Antibody Fv variants against a RimI-like acetylase

The target was the ribosomal protein S18 acetylase RimI-like enzyme from Pseudoteredinibacter.

Target sequence, possibly a single domain: MPNRKVHECHLDELNEAHWSLMLMADPDREVISNYLPDCRIFSVNTNGSPIALALLLGAESAYGKKLALSEGEAELINIAVILEQQGKGLAKQLIQHCIEVGRQDGLRSLWIGTGNSSLSQLALYQKMGFRLHHIVPDYFSEYPETIIENGIECLDMLRLQLRFECEVSDVRTEN

Starting Fv, numbered sequentially along its heavy (H:) and light (L:) chains: VH: EVQLVESGGGLVQPGKSLKLSCEASGFTFSRYAMHWVRQAPGRGLESVAYIRYDGGIKKYADAVKGRFTVSRDNAKNLLFLQMNILKSEDTAMYYCARLLSPDDYWGQGTMVTVSS VL: DIQMTQSPSSLPASLGDRVTINCQASQDLLDALNWYQQKPGKAPKLLIYYVDYLADGVPSRFSGSGSGRDSSFTISSLESEDIGSYYCQQSLQLLFTFGPGTKLEIK

Predicted complex (target, then binder):
Amino acid sequence: MPNRKVHECHLDELNEAHWSLMLMADPDREVISNYLPDCRIFSVNTNGSPIALALLLGAESAYGKKLALSEGEAELINIAVILEQQGKGLAKQLIQHCIEVGRQDGLRSLWIGTGNSSLSQLALYQKMGFRLHHIVPDYFSEYPETIIENGIECLDMLRLQLRFECEVSDVRTEN
Amino acid sequence: EVQLVESGGGLVQPGKSLKLSCEASGFTFSRYAMHWVRQAPGRGLESVAYIRYDGGIKKYADAVKGRFTVSRDNAKNLLFLQMNILKSEDTAMYYCARLLSPDDYWGQGTMVTVSS
Amino acid sequence: DIQMTQSPSSLPASLGDRVTINCQASQDLLDALNWYQQKPGKAPKLLIYYVDYLADGVPSRFSGSGSGRDSSFTISSLESEDIGSYYCQQSLQLLFTFGPGTKLEIK
Repeated sequence: MPNRKVHECHLDELNEAHWSLMLMADPDREVISNYLPDCRIFSVNTNGSPIALALLLGAESAYGKKLALSEGEAELINIAVILEQQGKGLAKQLIQHCIEVGRQDGLRSLWIGTGNSSLSQLALYQKMGFRLHHIVPDYFSEYPETIIENGIECLDMLRLQLRFECEVSDVRTEN
Repeated sequence: EVQLVESGGGLVQPGKSLKLSCEASGFTFSRYAMHWVRQAPGRGLESVAYIRYDGGIKKYADAVKGRFTVSRDNAKNLLFLQMNILKSEDTAMYYCARLLSPDDYWGQGTMVTVSS
Repeated sequence: DIQMTQSPSSLPASLGDRVTINCQASQDLLDALNWYQQKPGKAPKLLIYYVDYLADGVPSRFSGSGSGRDSSFTISSLESEDIGSYYCQQSLQLLFTFGPGTKLEIK
């Protein structure tokens, strides 16, 4: 397992390697440019170069308000790992870090999305405490290339939510 | 280089008060939640208090609720623990900590002894 | 509160031994479990986070495993500098809770 420290980046640290990662997850540079300034940016680096990256977008930000995120919510809006480092737990590490950040920031919930065909991500996110919430039909149908994973055409966005308060926990008096 | 340095410990009589301080350096203090963790002599680790990065949310262990108050001054990079109505069972080494895996940082602790 | 237990409470071992410490939580932790080492007179040090990730600078002889409520911590070959106390810690809910500790001693 790679044993690398998570680094929080400032916007002015970003270079072509960071952009290459973000474009792997969301291949639209203009869309990324609209939300990137409002995100907290976390990377895992090797020799000063990012090998994995996650963007965390808060509801209080200008772009978060455009997405109608409610007060106390955030979204993991972009997550990517370079091809040669995939399957080594880096995405899980970054997602877990963002969960811990959200918990200690007092968030009520955290959102993540994945395609209907992305069965391994769907399993991972549920094991990490995310629950299926709703589907956005045909979200990927306007993408220029058809995406097929697991023999399934990628068409719909599955929206998952992690709630930081649990039904079993008593409400406002927990230490 | 990240450093957390606690101060303010000492010998105090039961029923009295003491205020602990922790000076942080080497990181952007105002971005991180902070924790107080204590350890009675020969005993295990016990979380005492938590405070959010902006001071807007605070949580306390049941044993100290109503007696201890955690606070922070982000302009001065200081974390505080006001300890009132001290009891002999509050005797412990008190650590200031930033607990955000993988980047955990602990101070060296300040000893509080509550004895008549 | 999430309650944490550890076994054994005290563990005498010889250099080169494989050492295993167990931790059990009162509920599923969703992998929000860490392991700390504390040497006498020192502050605790994070060794393992999220069940099985090694913290920076931690030797590969340390490892973690587990899921749900049950976790374990292993030293593959005990070295003299490994003497100290070991604590599991849940990070699922604030306030975080530590296990009662395991004191590792050389025979």

All structures and binding outcomes here came from computation, not experiment.

1. The first substitution in the starting template was L:Leu30Asn, in CDR-L1, where the leucine had only grazed target Gln96, Lys127 and Gly129. Relative to the template, the variant was predicted to bind worse. The asparagine brushed target Lys127 and Met128. Elsewhere, H:Pro102 settled against target Val6, and H:Arg31 formed a salt bridge with target Glu8 while approaching the like-charged target Arg40. These mixed changes gave no clear cause, and the leucine was kept.

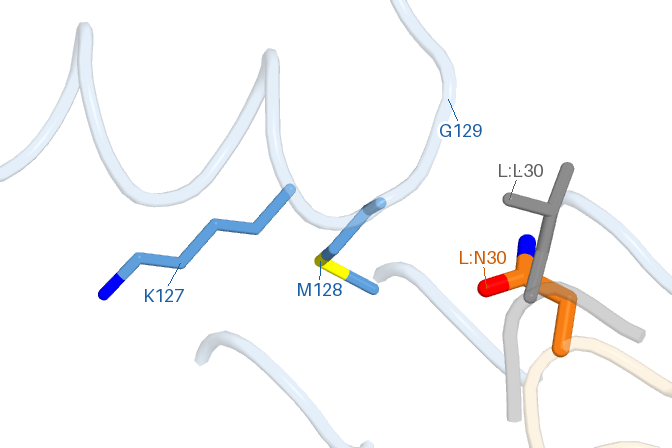
L:Leu30Asn beside target Lys127, Met128 and Gly129, with the old side chain in gray, the new one in orange and target residues in blue. Throughout, dashed lines are the polar contacts of just the one model drawn; the text goes by what most predictions agree on, which may be fewer bonds.

2. H:Leu99Lys changed a CDR-H3 residue whose backbone had hydrogen-bonded to target Gln104. With this substitution, binding was expected to weaken greatly. The variant could not be placed reliably on the target. Since the original contact used the main chain, the leucine side chain may have supported the loop from within, a role poorly suited to a charged lysine.

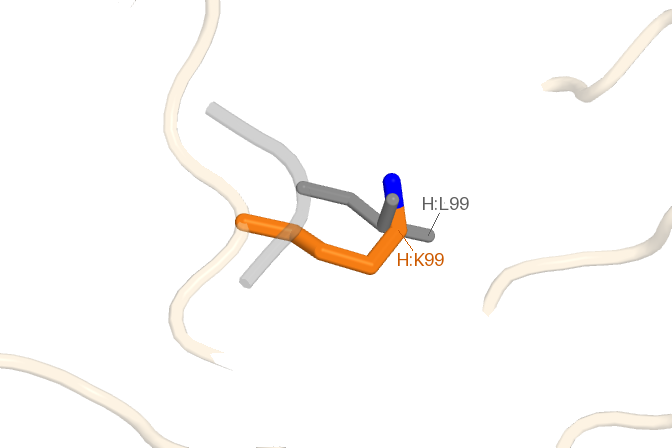
H:Leu99Lys, with no target residue near enough to be drawn.

3. H:Leu100Arg replaced the next CDR-H3 residue, which had rested against target His97, Glu100 and Val101. The variant was compared with the template, and its predicted binding was judged far worse. No dependable binding geometry emerged. Although arginine might have paired with the glutamate, this patch of helix probably needed a compact nonpolar side chain that could be buried without the cost of stripping water from a charge.

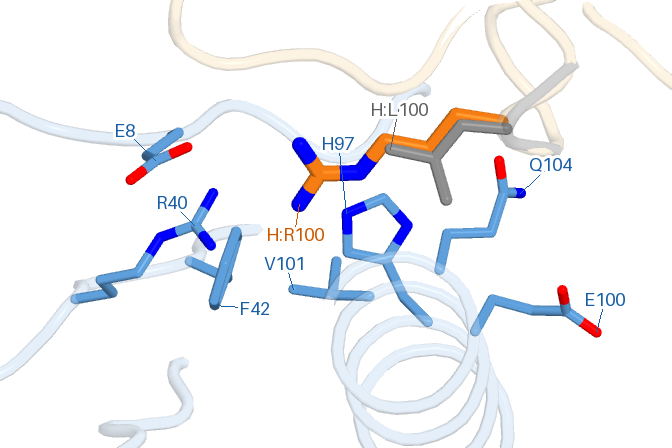
H:Leu100Arg laid onto the template's pose, among target Glu8, Arg40, Phe42, His97, Glu100, Val101 and Gln104.

4. L:Ser91Tyr was made in CDR-L3, where the serine backbone had hydrogen-bonded to target Arg103. The binder with this substitution was predicted to fall far short of the template. Its position on the target was uncertain. A plausible reason was that the aromatic ring did not fit the small space between the loop and the target helix.

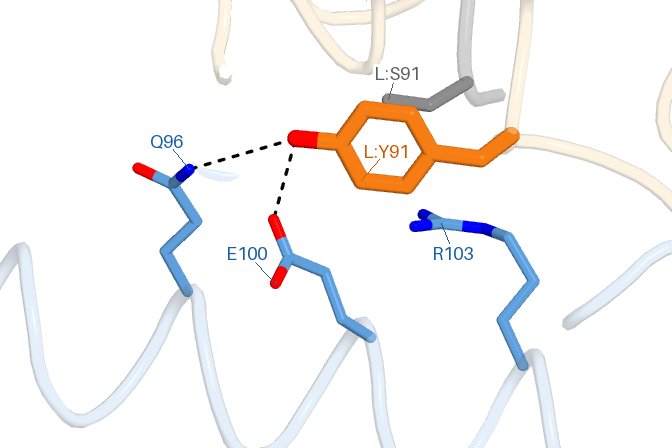
L:Ser91Tyr with target Gln96, Glu100 and Arg103.

5. H:Leu99Met returned to the CDR-H3 leucine whose main chain bonded to target Gln104. Relative to the template, the variant was predicted to bind about the same, and it was not adopted. Methionine preserved the backbone hydrogen bond. Set beside the lysine result, this suggested that the position accepted a long, flexible side chain provided it was hydrophobic.

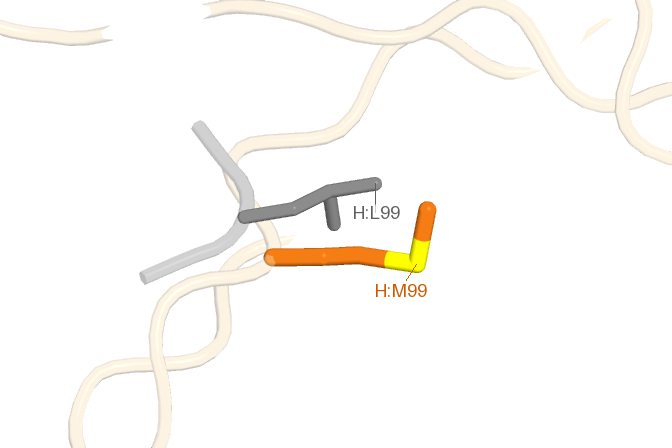
H:Leu99Met, with no target residue within drawing range.

6. H:Lys59Asn altered a CDR-H2 residue that had no consistent contact with the target. Once it was applied, binding was expected to weaken. The asparagine made no lasting contact either, while H:Arg31 again paired with target Glu8 and came near target Arg40. The contacts did not explain the decline, and the lysine stayed.

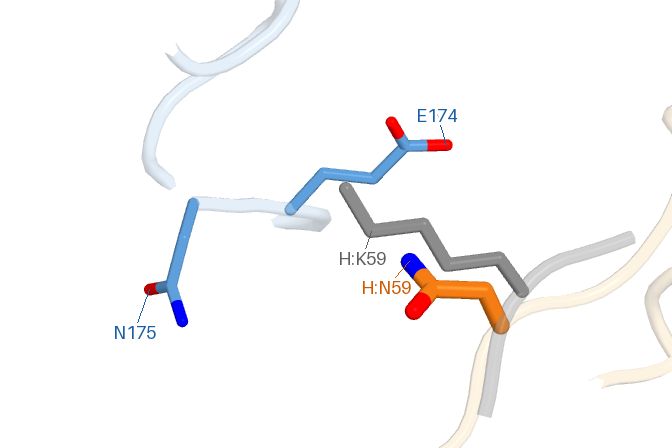
H:Lys59Asn with target Glu174 and Asn175.

7. H:Arg52Lys changed a CDR-H2 arginine that had lain against target Asp105 and hydrogen-bonded to its backbone. Assessed against the template, the variant's predicted binding was better, and it became the new template. The lysine still lay against Asp105, though without the hydrogen bond in this model. It may have fitted the end of the helix more easily than the broad guanidinium group while keeping a positive charge beside the aspartate.

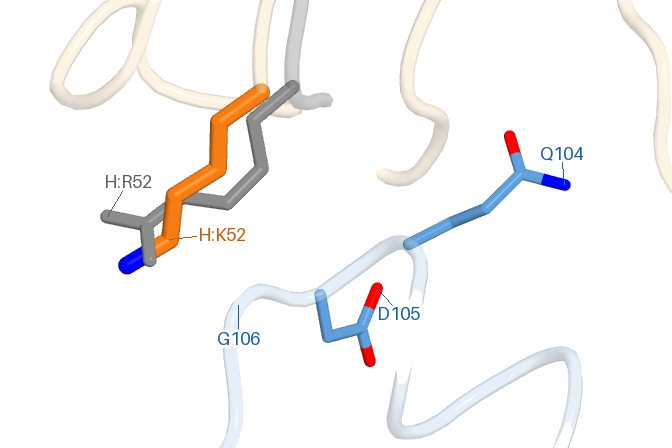
H:Arg52Lys with target Gln104, Asp105 and Gly106.

8. L:Tyr50Ile replaced a CDR-L2 tyrosine that had leaned on target Gln96 and His97 and hydrogen-bonded to the Gln96 backbone. This binder was predicted to outbind the template, and the substitution was carried forward with H:Arg52Lys. The isoleucine sat against target Lys92 and Gln96. H:Ser101 gained a hydrogen bond to target Glu100, while H:Asp103 lost its salt bridge to target Lys5. The smaller, branched side chain probably suited the aliphatic stems of Lys92 and Gln96, and may have let the helix settle differently against CDR-H3.

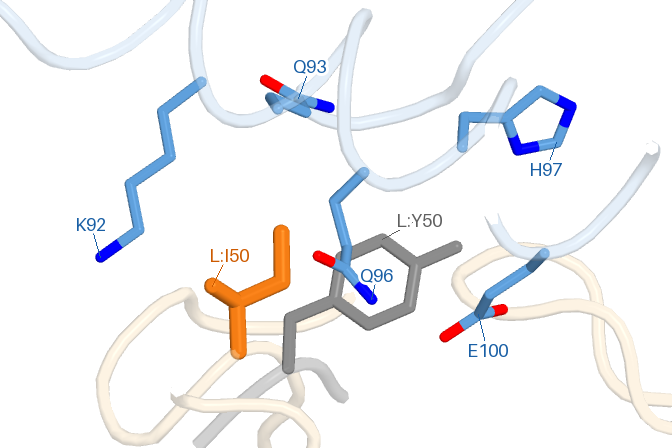
L:Tyr50Ile with target Lys92, Gln93, Gln96, His97 and Glu100.

9. L:Asp56Tyr changed a CDR-L2 aspartate that had only skimmed target Asn3 and Arg4. Relative to the template, predicted binding was about the same. The tyrosine lay against target Lys5, but this peripheral contact was perhaps too exposed to add much. The aspartate was retained.

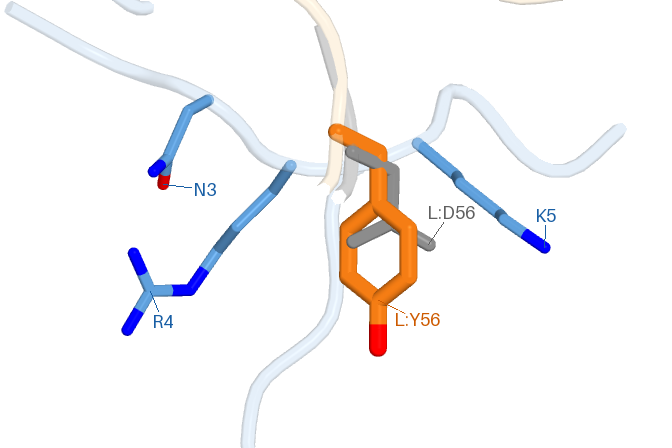
L:Asp56Tyr with target Asn3, Arg4 and Lys5.

10. H:Ile57Thr, L:Tyr53Ile and L:Ser91Asp were made together. In the template, H:Ile57 of CDR-H2 touched target Glu167 and Asp170, L:Tyr53 of CDR-L2 covered target Gly89 and hydrogen-bonded to its backbone, and L:Ser91 now hydrogen-bonded to target Glu100. With all three applied, binding was expected to weaken sharply. No trustworthy complex was obtained. An aspartate beside Glu100 could have been repelled, and isoleucine had no hydroxyl to offer Gly89, but the effects could not be separated.

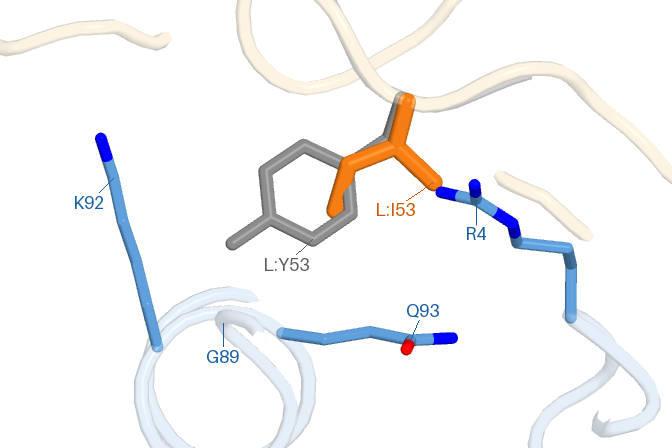
L:Tyr53Ile laid onto the template's pose, with target Arg4, Gly89, Lys92 and Gln93.

11. The next variant combined H:Ile57Arg, L:Tyr53Leu and L:Leu94His. H:Ile57 had contacted target Glu167 and Asp170, and L:Tyr53 target Gly89. L:Leu94, in CDR-L3, had rested on target Arg103 and Gln104, with its backbone hydrogen-bonded to target Glu165. Weighed against the template, its computed binding was judged far worse. The model gave no reliable orientation for the binder. Losing the tyrosine's hydrogen bond or the nonpolar cover from L:Leu94 could have contributed, although no single substitution could be blamed.

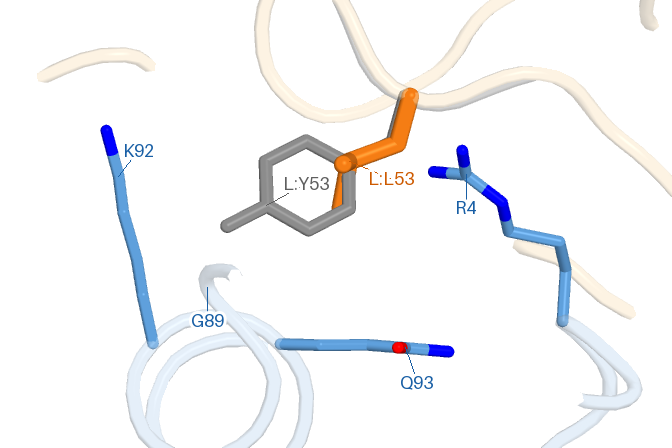
L:Tyr53Leu superimposed on the template's pose, with target Arg4, Gly89, Lys92 and Gln93.

12. H:Tyr50Thr changed a CDR-H2 tyrosine that had pressed against target Gln104 and hydrogen-bonded to its backbone. The resulting binder was predicted to underperform the template. Threonine made no persistent target contact. It also carried a hydroxyl, but was probably too short to reach the backbone or to replace the ring as a wall beside Gln104.

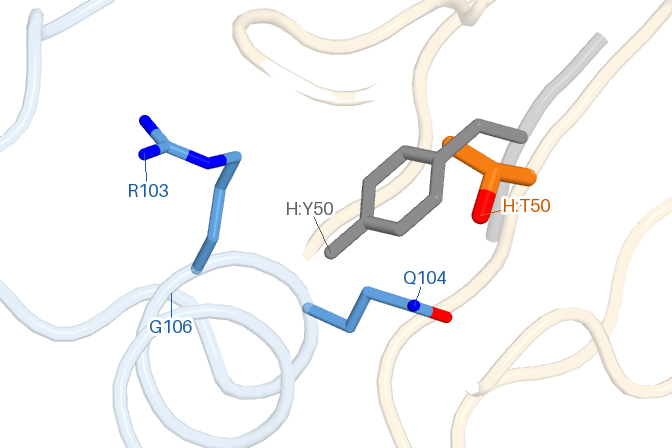
H:Tyr50Thr with target Arg103, Gln104 and Gly106.

13. L:Leu92Phe altered a CDR-L3 residue whose main chain had hydrogen-bonded to target Arg103. Relative to the template, the variant was predicted to bind about equally well. Phenylalanine kept the same bond, which likely depended little on which hydrophobic side chain was attached. The leucine remained.

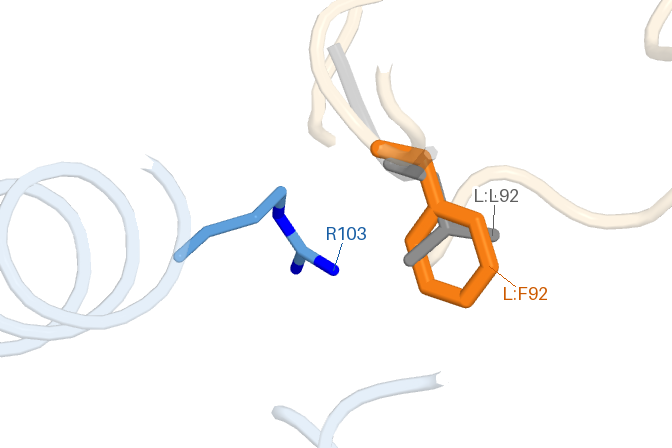
L:Leu92Phe with target Arg103.

14. L:Leu54Ile was made in CDR-L2, where the leucine had only a glancing contact with target Arg4. With this substitution, binding was expected to remain essentially unchanged, and the template was kept. The isoleucine had no regular target contact. The salt bridge from H:Asp103 to target Lys5 returned, while H:Arg31 moved against the like-charged target Arg40. These distant changes may have offset each other or simply mattered little.

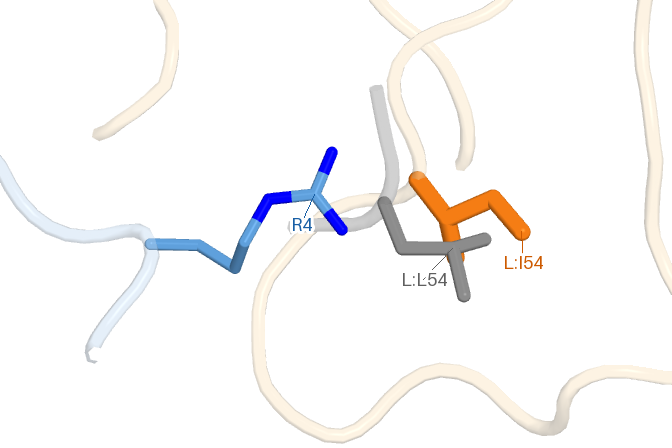
L:Leu54Ile with target Arg4.

15. H:Pro102Gly replaced the CDR-H3 proline that had sat against target Val6. On comparison with the template, its predicted binding was judged about equivalent, and it was not adopted. The glycine did not maintain contact with the target, and H:Ser101 lost its backbone hydrogen bond to target His97. H:Arg31 approached target Arg40, and H:Asp103 regained its salt bridge to target Lys5, which may have balanced the losses.

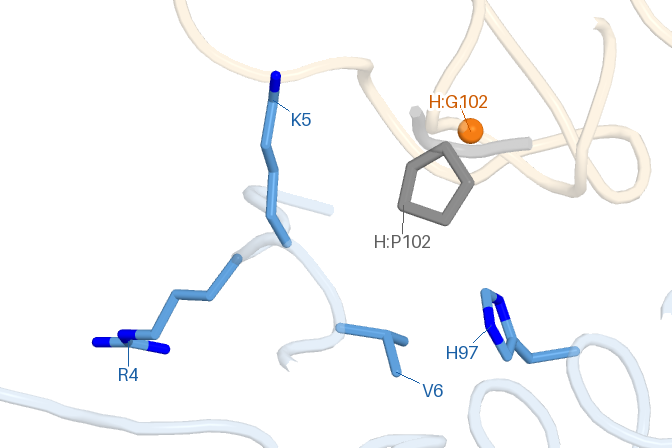
H:Pro102Gly with target Arg4, Lys5, Val6 and His97.

16. H:Gly56Tyr, H:Asp103Trp and L:Tyr53Gln were introduced together. H:Gly56 in CDR-H2 had no sustained target contact, H:Asp103 in CDR-H3 lay against target Lys5, and L:Tyr53 touched and hydrogen-bonded to target Gly89. This binder was predicted to trail the template by a wide margin. Its placement was too uncertain for contacts to be read. Tryptophan removed a charge complementary to Lys5, and either new ring could have crowded its loop. L:Tyr53 had again been replaced alongside other residues, so its own share stayed unknown.

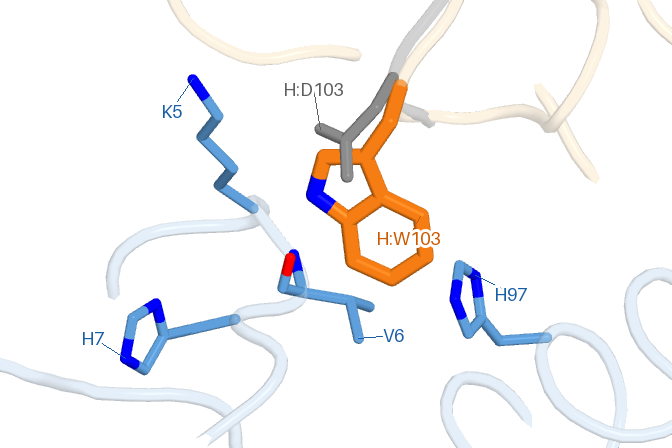
H:Asp103Trp laid onto the template's pose, with target Lys5, Val6, His7 and His97.

17. H:Tyr32Ala was combined with H:Pro102Gly and L:Leu54Ile. The CDR-H1 tyrosine had grazed target Glu8, the proline had rested on target Val6, and the leucine had brushed target Arg4. Relative to the template, the variant was predicted to bind better, and all three substitutions were kept. None of the new residues held a stable target contact. H:Ser101 lay against target Glu100 but lost its earlier hydrogen bonds to that residue and target His97. H:Asp103 recovered its salt bridge to target Lys5, and H:Arg31 neared target Arg40, although both had also happened in variants 14 and 15 without a gain. The alanine and glycine may together have given CDR-H3 room to adjust, but H:Tyr32Ala was never tried alone, and the contacts left the cause open.

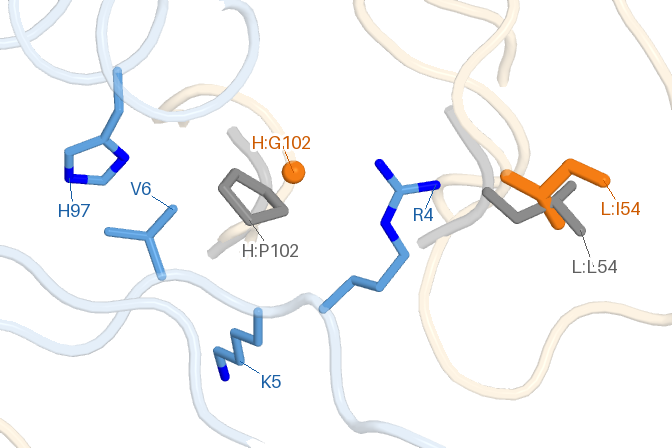
H:Pro102Gly and L:Leu54Ile with target Arg4, Lys5, Val6 and His97.

Variant 17 was the best design overall, carrying H:Tyr32Ala, H:Arg52Lys, H:Pro102Gly, L:Tyr50Ile and L:Leu54Ile. It was predicted to bind far better than the starting Fv, and its interface was modelled with confidence.

Final sequence: VH: EVQLVESGGGLVQPGKSLKLSCEASGFTFSRAAMHWVRQAPGRGLESVAYIKYDGGIKKYADAVKGRFTVSRDNAKNLLFLQMNILKSEDTAMYYCARLLSGDDYWGQGTMVTVSS VL: DIQMTQSPSSLPASLGDRVTINCQASQDLLDALNWYQQKPGKAPKLLIYIVDYIADGVPSRFSGSGSGRDSSFTISSLESEDIGSYYCQQSLQLLFTFGPGTKLEIK

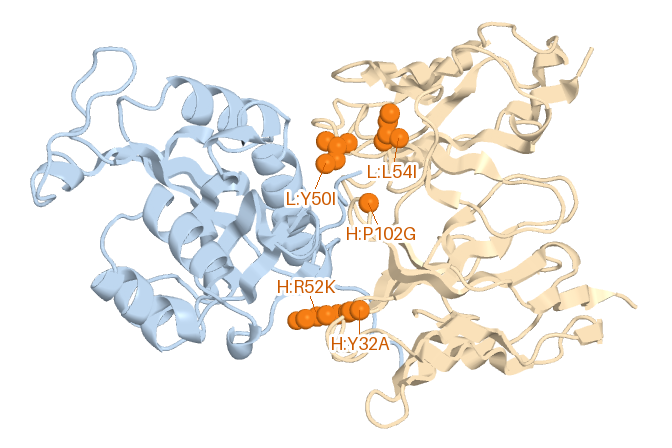
The whole final complex, with the target in pale blue, the binder in pale orange and the side chains that differ from the start as orange spheres.

The predictions favored a binder that followed the target helix from Lys92 to Asp105 and enclosed Gln104. In the final model, H:Ala33, H:Tyr50, L:Leu94 and L:Phe96 surrounded that glutamine, with hydrogen bonds from H:His35, H:Tyr50 and the H:Leu99 backbone. Single substitutions pointed to the reach of tyrosine at H:50, a hydrophobic leucine or methionine at H:99, a nonpolar leucine at H:100 and a small serine at L:91, facing target Glu100. They also favored lysine over arginine at H:52, beside target Asp105, and isoleucine over tyrosine at L:50, against target Lys92, Gln93 and Gln96.

Around this core, the favored design paired the acidic L:Asp31 and H:Asp103 with target Lys92 and Lys5, respectively. Hydrogen bonds joined L:Tyr49 to target Gln93, L:Tyr53 to target Gly89, L:Gln93 to target Glu165, the H:Ser101 backbone to target Glu100 and the L:Leu92 backbone to target Arg103. Larger aromatic residues at L:56 and L:92 were tolerated but brought no predicted benefit.

The predictions argued against positive charge at H:99 or H:100, a bulky ring at L:91, a short side chain at H:50, and asparagine at L:30 or H:59. They also favored keeping L:Tyr53 and H:Asp103 and avoiding an acid at L:91, though that evidence came only from combined substitutions.